The site on this Sphingomonadaceae phage tail assembly protein posed a problem of mixed chemistry. Its helices and loops displayed aliphatic and aromatic side chains among polar and charged ones, so a binder had to cover greasy surface without stranding groups that need water or a hydrogen-bond partner.

Target sequence: MTDATVTLDEPIVRGEQKISTLGLRRPKSGELRGLSMIDLVQLKVDAVHELLPRITVPPLIMAEVHDLSPADMFKLSTEIAGFFLPKESAASPNA

Starting minibinder, 88 residues: SEEEEEEELLTPEGRLRHLARLQYILAKVFQRLLDEGKISPSISAEEFIRRLKEAGIEEARRRGFRNIRGIDEQVEALYEIFKEVWLQ

Predicted structure:
């Protein structure tokens, strides 16, 4: 279902629900429309903020994205940069 | 291979992928250095760049990634984010 998972230092609160683990999907090309690929690769805050609602599981709204702690936002942006890499075969991704 | 990494840089798509690989590695190292207290809000720009680059090169080597072309620009981009997000 998701291609990466991030455990949040500061869970997202939705009423009585807390979301402590957030899934990320590799974006499809349509989800990248209007975004600079180099900005995403370089972890630019505005680009990452625009992408996160489109690829998070459960989907975040912009208010929640805006309220992420610096550390949590950076963890998510790191995984986004990883999506520009090919999926590695089982042969030797970490050899 | 190092030769394959050099050939990747010949196309715009390959350059983007190369930079993404460097930034992914550097971001992981940055998170580790923050957790270990080796990068903090009081750090100078010079020391941030030095520590992140050195640890980034070491981590790249551990992962079998030998070509670090462009690492200075990627480290500087991370410092700008650090200033924007942690230092305000």
């Amino acid at each position: 279902m998701t291609d990466a998972t991030v455990t949040l230092d500061e869970p997202i609160v939705r009423g009585e629900q807390k979301i402590s683990t957030l899934g990320l999907r590799r974006p499809k090309s349509g989800e990248l429309r209007g975004l600079s690929m180099i900005d995403l690769v370089q972890l630019k805050v505005d680009a990452v903020h625009e992408l996160l609602p489109r690829i998070t599981v459960p989907p975040l709204i912009m208010a929640e994205v805006h309220d992420l702690s610096p550390a949590d936002m950076f963890k998510l942006s790191t995984e986004i940069a990883g999506f520009f890499l090919p999926k590695e075969s089982a042969a030797s991704p970490n050899a | 291979s190092e030769e394959e990494e050099e050939e990747e840089l010949l196309t715009p798509e390959g350059r983007l992928r190369h930079l993404a690989r460097l930034q992914y590695i550097l971001a992981k190292v940055f998170q580790r250095l923050l957790d270990e207290g080796k990068i903090s809000p009081s750090i100078s720009a010079e020391e941030f760049i030095r520590r992140l680059k050195e640890a980034g090169i070491e981590e790249a080597r551990r992962r079998g990634f030998r070509n670090i072309r462009g690492i200075d620009e990627q480290v500087e981009a991370l410092y700008e984010i650090f200033k924007e997000v942690w230092l305000q």

Every structure and effect on binding described here came from a computer model's assessment of the interface, and none was measured. The binder met the target through its second and fourth helices. Each round made substitutions in the incumbent, the best design so far, and these were discarded unless the variant displaced it.

Round 1 made A27F in helix 2, where the alanine lay against target Phe74 and Thr78. The variant ranked about level with the incumbent. The ring also reached target Leu43 and Ser77, but contacts elsewhere were both gained and lost, which may have cancelled any benefit.

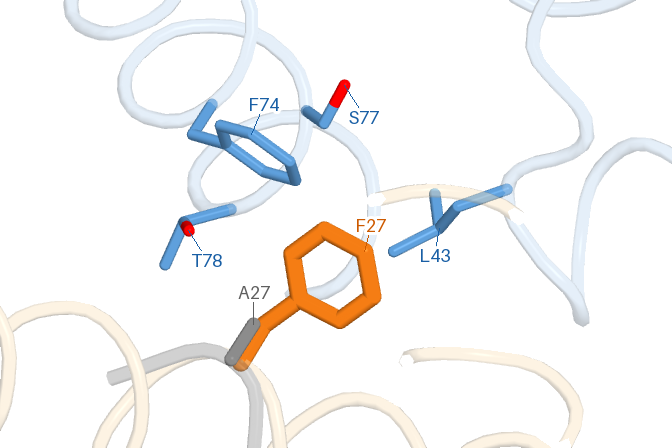
A27F beside target Leu43, Phe74, Ser77 and Thr78, with the old side chain gray, the new one orange and target residues blue. Only one of the repeated predictions is pictured each time, with dashes for its possible hydrogen bonds; only those that persist from model to model count as bonds in the text.

Round 2 tried A20V at a helix 2 alanine touching target Val41 and Phe84. It was predicted to destabilize the complex greatly. Valine met target Val41 and Leu85, but the binder shifted, and its Leu16 left target Met37 and Val41. The branched side chain probably prevented the helix from sitting close.

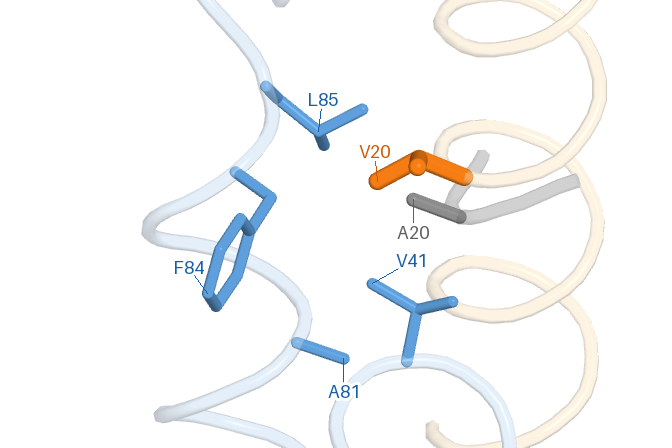
A20V with target Val41, Ala81, Phe84 and Leu85.

Round 3 paired A20V with Y24F, whose tyrosine rested on target Thr78 and Gly82. The pair ranked far worse, and the binder could not be placed reliably. Since A20V had been damaging alone, the importance of the tyrosine hydroxyl remained unknown.

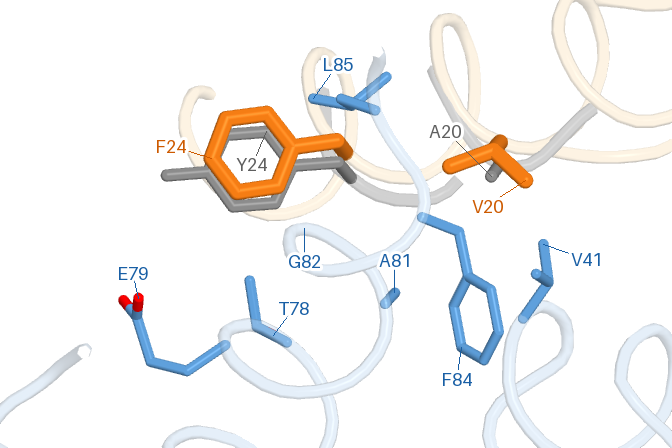
A20V and Y24F near target Val41, Thr78, Gly82 and Phe84.

In round 4, R21V replaced a helix 2 arginine lying along target Leu85, and W86L a helix 4 tryptophan covering target Pro70 and Phe74. Together they were computed to be highly unfavorable. No dependable binding geometry emerged. Both smaller side chains plausibly gave up packing surface, but their effects were not separable.

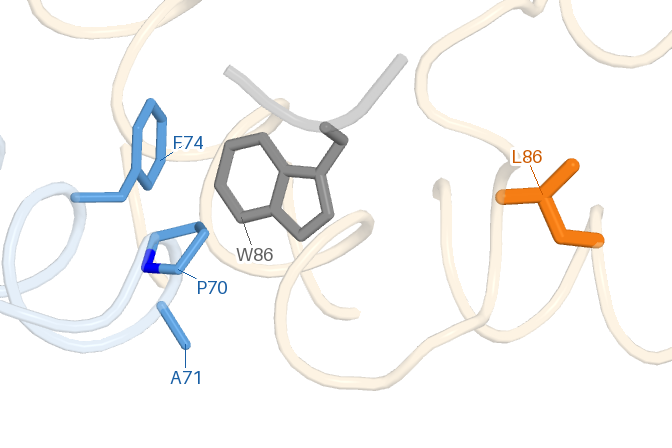
W86L, overlaid on the earlier design's pose, with target Pro70, Ala71 and Phe74.

Round 5 combined I25V, at a helix 2 position without consistent target contact, and I81E, at a helix 4 isoleucine touching target Leu43. This design was predicted to bind much more weakly. The glutamate kept that contact, formed a salt bridge with target Lys44 and hydrogen-bonded to the backbone of target Val45. Partly burying a charge may have cost more than these bonds repaid, or the valine may have loosened the binder's own packing.

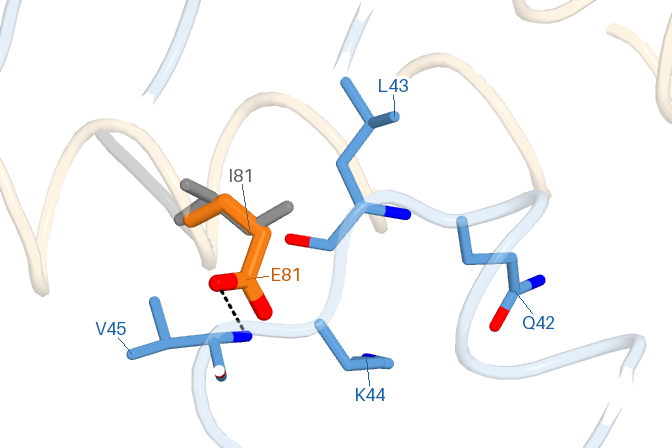
I81E with target Gln42, Leu43, Lys44 and Val45.

Round 6 introduced L19F, where the helix 2 leucine grazed target Ile38 and Val41, and Q74L, where the helix 4 glutamine hydrogen-bonded to target Gln42. The variant ranked far worse, and its placement was uncertain. Crowding by the ring or loss of the hydrogen bond could have been responsible.

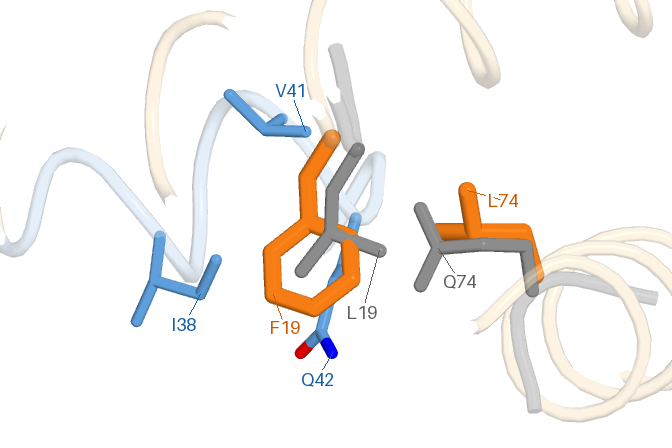
L19F and Q74L near target Ile38, Val41 and Gln42.

In round 7, E84Q neutralized a helix 4 glutamate resting on target Val45. Predicted binding was essentially unchanged. Glutamine made the same contact, suggesting that the charge mattered little.

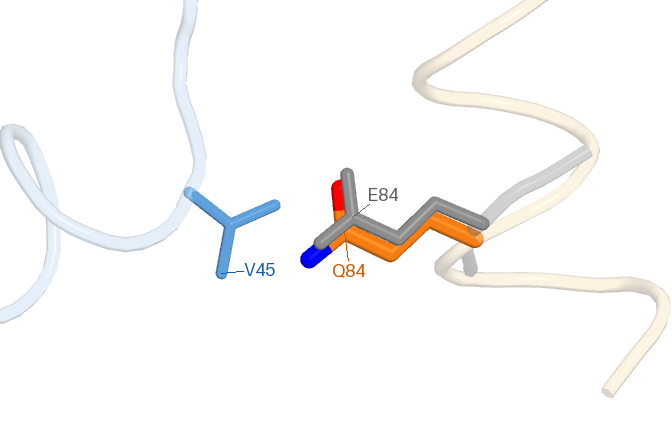
E84Q beside target Val45.

Round 8 joined K28Q with I81Y. The helix 2 lysine had touched target Thr78 and formed a salt bridge with target Glu79, while the isoleucine met target Leu43. The combination was computed to be unfavorable. Tyrosine spread over target Leu43, Val45, Met73 and Phe74, hydrogen-bonding to the last one's backbone, but the new glutamine held no lasting contact and binder Gln31 lost its hydrogen bond to target Thr78. These polar losses may have outweighed the added packing.

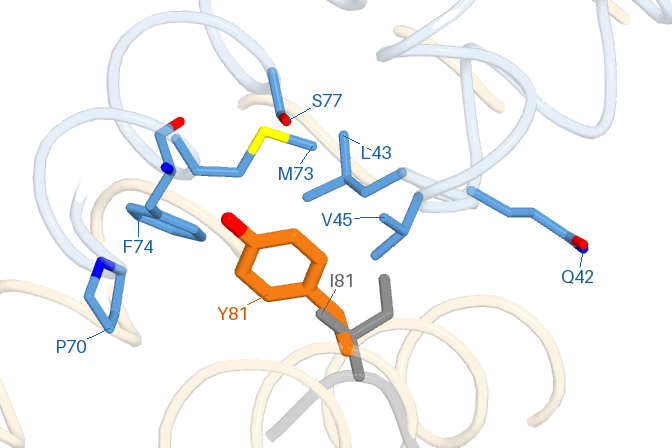
I81Y among target Leu43, Val45, Met73 and Phe74.

Round 9 changed that lysine, the partner of target Glu79, on its own with K28F. Much weaker binding was predicted, and no trustworthy arrangement of the complex was found. A phenyl ring cannot pair with a carboxylate, so this result, like the previous one, suggested that the salt bridge was valuable.

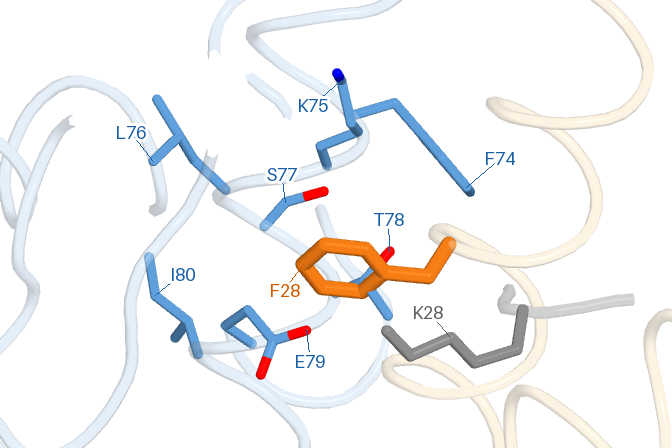
K28F, superimposed on the earlier design's pose, near target Lys75, Thr78 and Glu79.

Round 10 applied I81T to the isoleucine against target Leu43. The substitution was predicted to stabilize the complex, and the variant became the incumbent. Threonine hydrogen-bonded to the backbone of target Leu43, and binder Trp86 gained contact with target Ala71. A small, neutral, polar side chain apparently suited this loop, engaging its backbone without glutamate's charge or tyrosine's bulk.

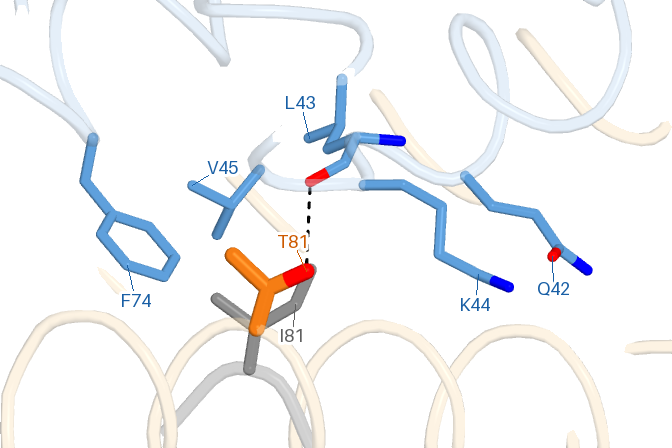
I81T with target Leu43, Lys44, Val45 and Phe74.

Round 11 made E6L in helix 1, at a glutamate with no regular target partner, and Q31L in helix 2, at the glutamine hydrogen-bonded to target Thr78. The design ranked far worse than the new incumbent and had no well-defined docking position. Removing the amide was a plausible cause, although an effect of E6L on the fold could not be excluded.

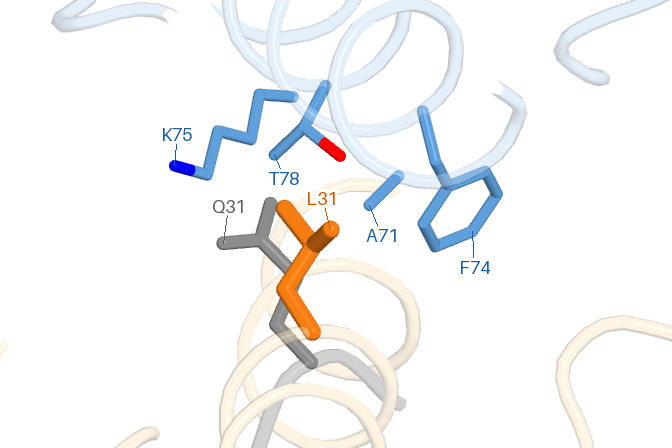
Q31L near target Ala71, Phe74, Lys75 and Thr78.

Round 12 combined A27G and V85L. In the incumbent, the alanine touched target Thr78, and the helix 4 valine touched target Pro70 and Met73. The variant was predicted to bind much more tightly, so both substitutions were carried forward with I81T. Leucine spanned target Val45, Pro70 and Phe74, while glycine only brushed target Thr78. Binder Gln23 exchanged its contacts with target Gln42 for a hydrogen bond to the backbone of target Val41, and binder Leu78 and Thr81 settled against target Leu43. Leucine may have filled the hydrophobic patch while glycine allowed a closer approach, but neither was tested alone.

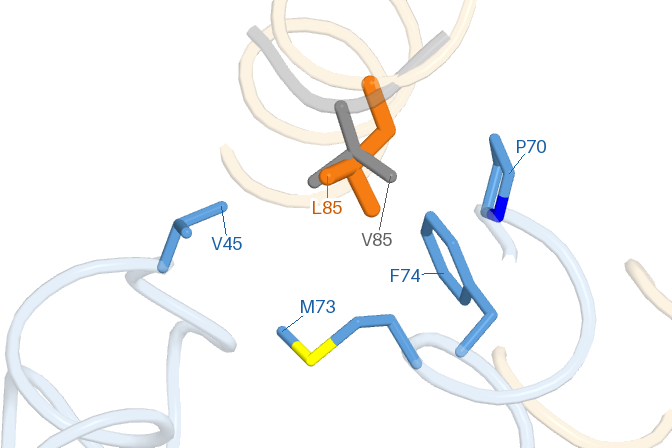
V85L with target Val45, Pro70, Met73 and Phe74.

Round 13 tested Q31L singly, with the glutamine now lying against target Lys75. It was computed to be strongly unfavorable. Leucine touched target Phe74 and Lys75, but the binder moved, separating its Leu16 from target Phe84 and its Leu78 from target Leu43. Because this incumbent lacked the hydrogen bond to target Thr78, losing that bond could not explain both Q31L results; a hydrophobic residue here perhaps disturbed the seating of the helix.

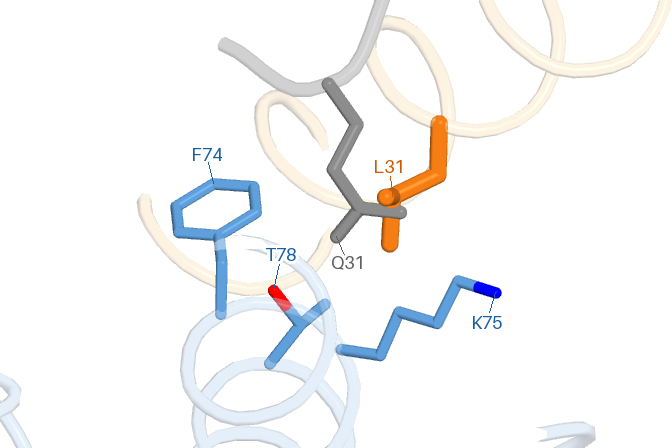
Q31L beside target Phe74, Lys75 and Thr78.

In round 14, L85F replaced the leucine spanning target Val45, Pro70 and Phe74. A large destabilization of the complex was predicted. The ring retained those partners and added target Met73, and binder Glu84 no longer sat near the like charge of target Asp46. The contacts did not explain the result, though the rigid ring may have fitted poorly.

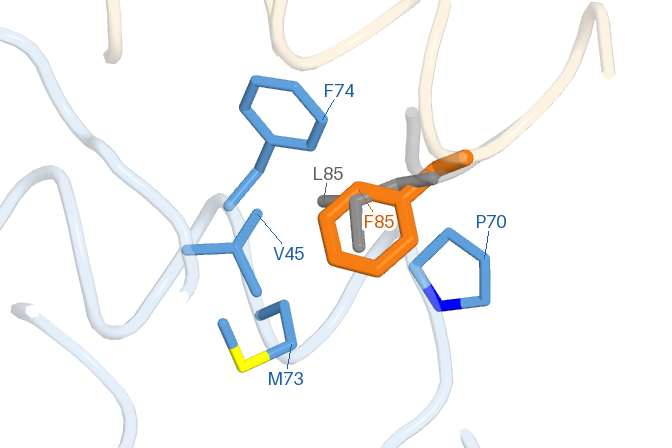
L85F among target Val45, Pro70, Met73 and Phe74.

Round 15 made L78V at a helix 4 leucine contacting target Leu43 and Phe74. The ranking hardly moved, and the incumbent stayed. Valine kept only the contact with target Phe74, implying that the longer reach was dispensable.

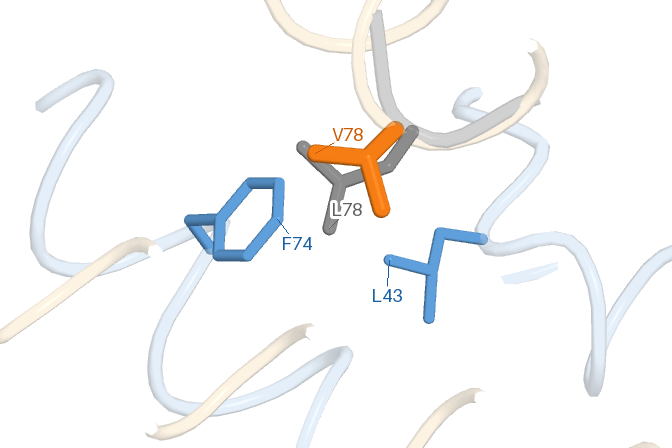
L78V with target Leu43 and Phe74.

Round 16 tried L19M at the leucine that skimmed target Ile38 and Val41. It was computed to be roughly neutral and was not kept. Methionine lay against target Val41 and Gln42, but ordering a flexible side chain may have offset that packing.

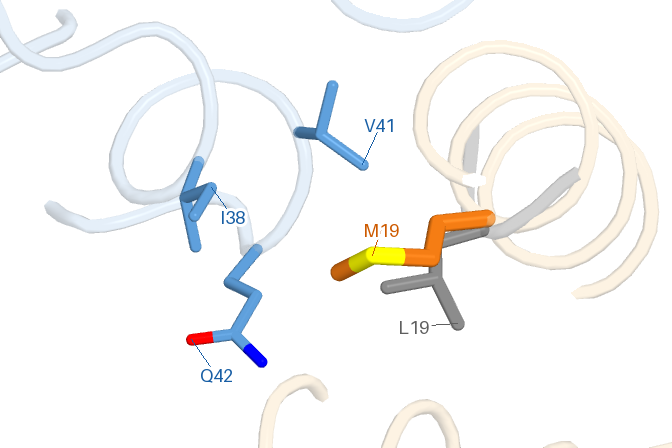
L19M near target Ile38, Val41 and Gln42.

Round 17 introduced A20N where the alanine now touched only target Val41. The variant ranked far worse. Asparagine added contacts with target Phe84 and Leu85 and hydrogen bonds to the backbone of target Ala81 and Phe84. However, binder Leu16 left target Phe84, binder Leu78 left target Leu43, and binder Gln23 lost its hydrogen bond. As with valine, extra bulk here seemed to disrupt the wider interface.

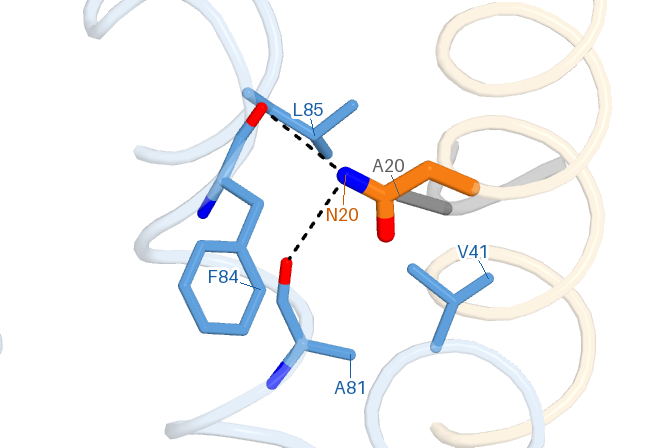
A20N with target Val41, Ala81, Phe84 and Leu85.

The best design overall was that of round 12, carrying A27G, I81T and V85L. It ranked far better than the start, and its interface was predicted with confidence.

Final sequence: SEEEEEEELLTPEGRLRHLARLQYILGKVFQRLLDEGKISPSISAEEFIRRLKEAGIEEARRRGFRNIRGIDEQVEALYETFKELWLQ

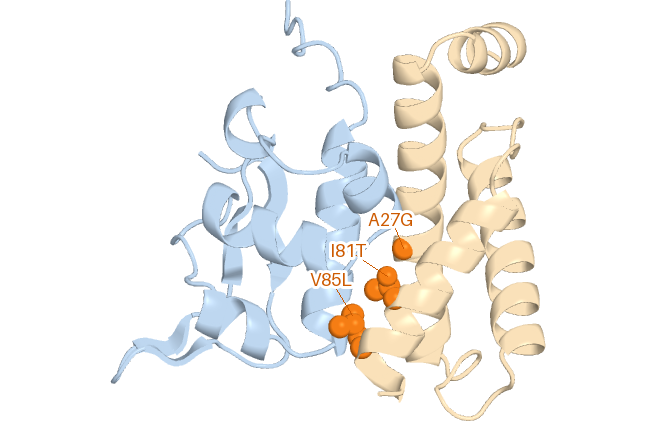
The final complex, with the target pale blue, the binder pale orange and the side chains that differ from the start as orange spheres.

The predictions favored a binder that covered the target's hydrophobic patches with closely fitted side chains. In helix 2, binder Leu16 covered target Met37, Ile38, Val41 and Phe84, binder Arg17 and Arg21 lay along target Pro86 and Leu85, and binder Tyr24 rested on target Thr78 and Gly82. Binder Phe30, Leu78, Leu85 and Trp86 surrounded target Phe74. Among the residues tried, the binder fared best with alanine at position 20, threonine at 81 to engage the target's loop backbone, and glycine at 27 together with leucine at 85. The predictions also favored keeping binder Lys28 opposite target Glu79 and a polar glutamine at 31, while binder Gln23 and Gln74 supplied hydrogen bonds never tested in isolation.

Binder positions 19, 78 and 84 tolerated conservative substitutions. The choices to avoid, by these predictions, were larger residues at 20, phenylalanine at 28 or 85, and leucine at 31, with less direct evidence against glutamate or tyrosine at 81 and against shrinking 21 and 86 together. Added local contacts often brought no predicted gain, particularly when the rest of the interface lost its fit.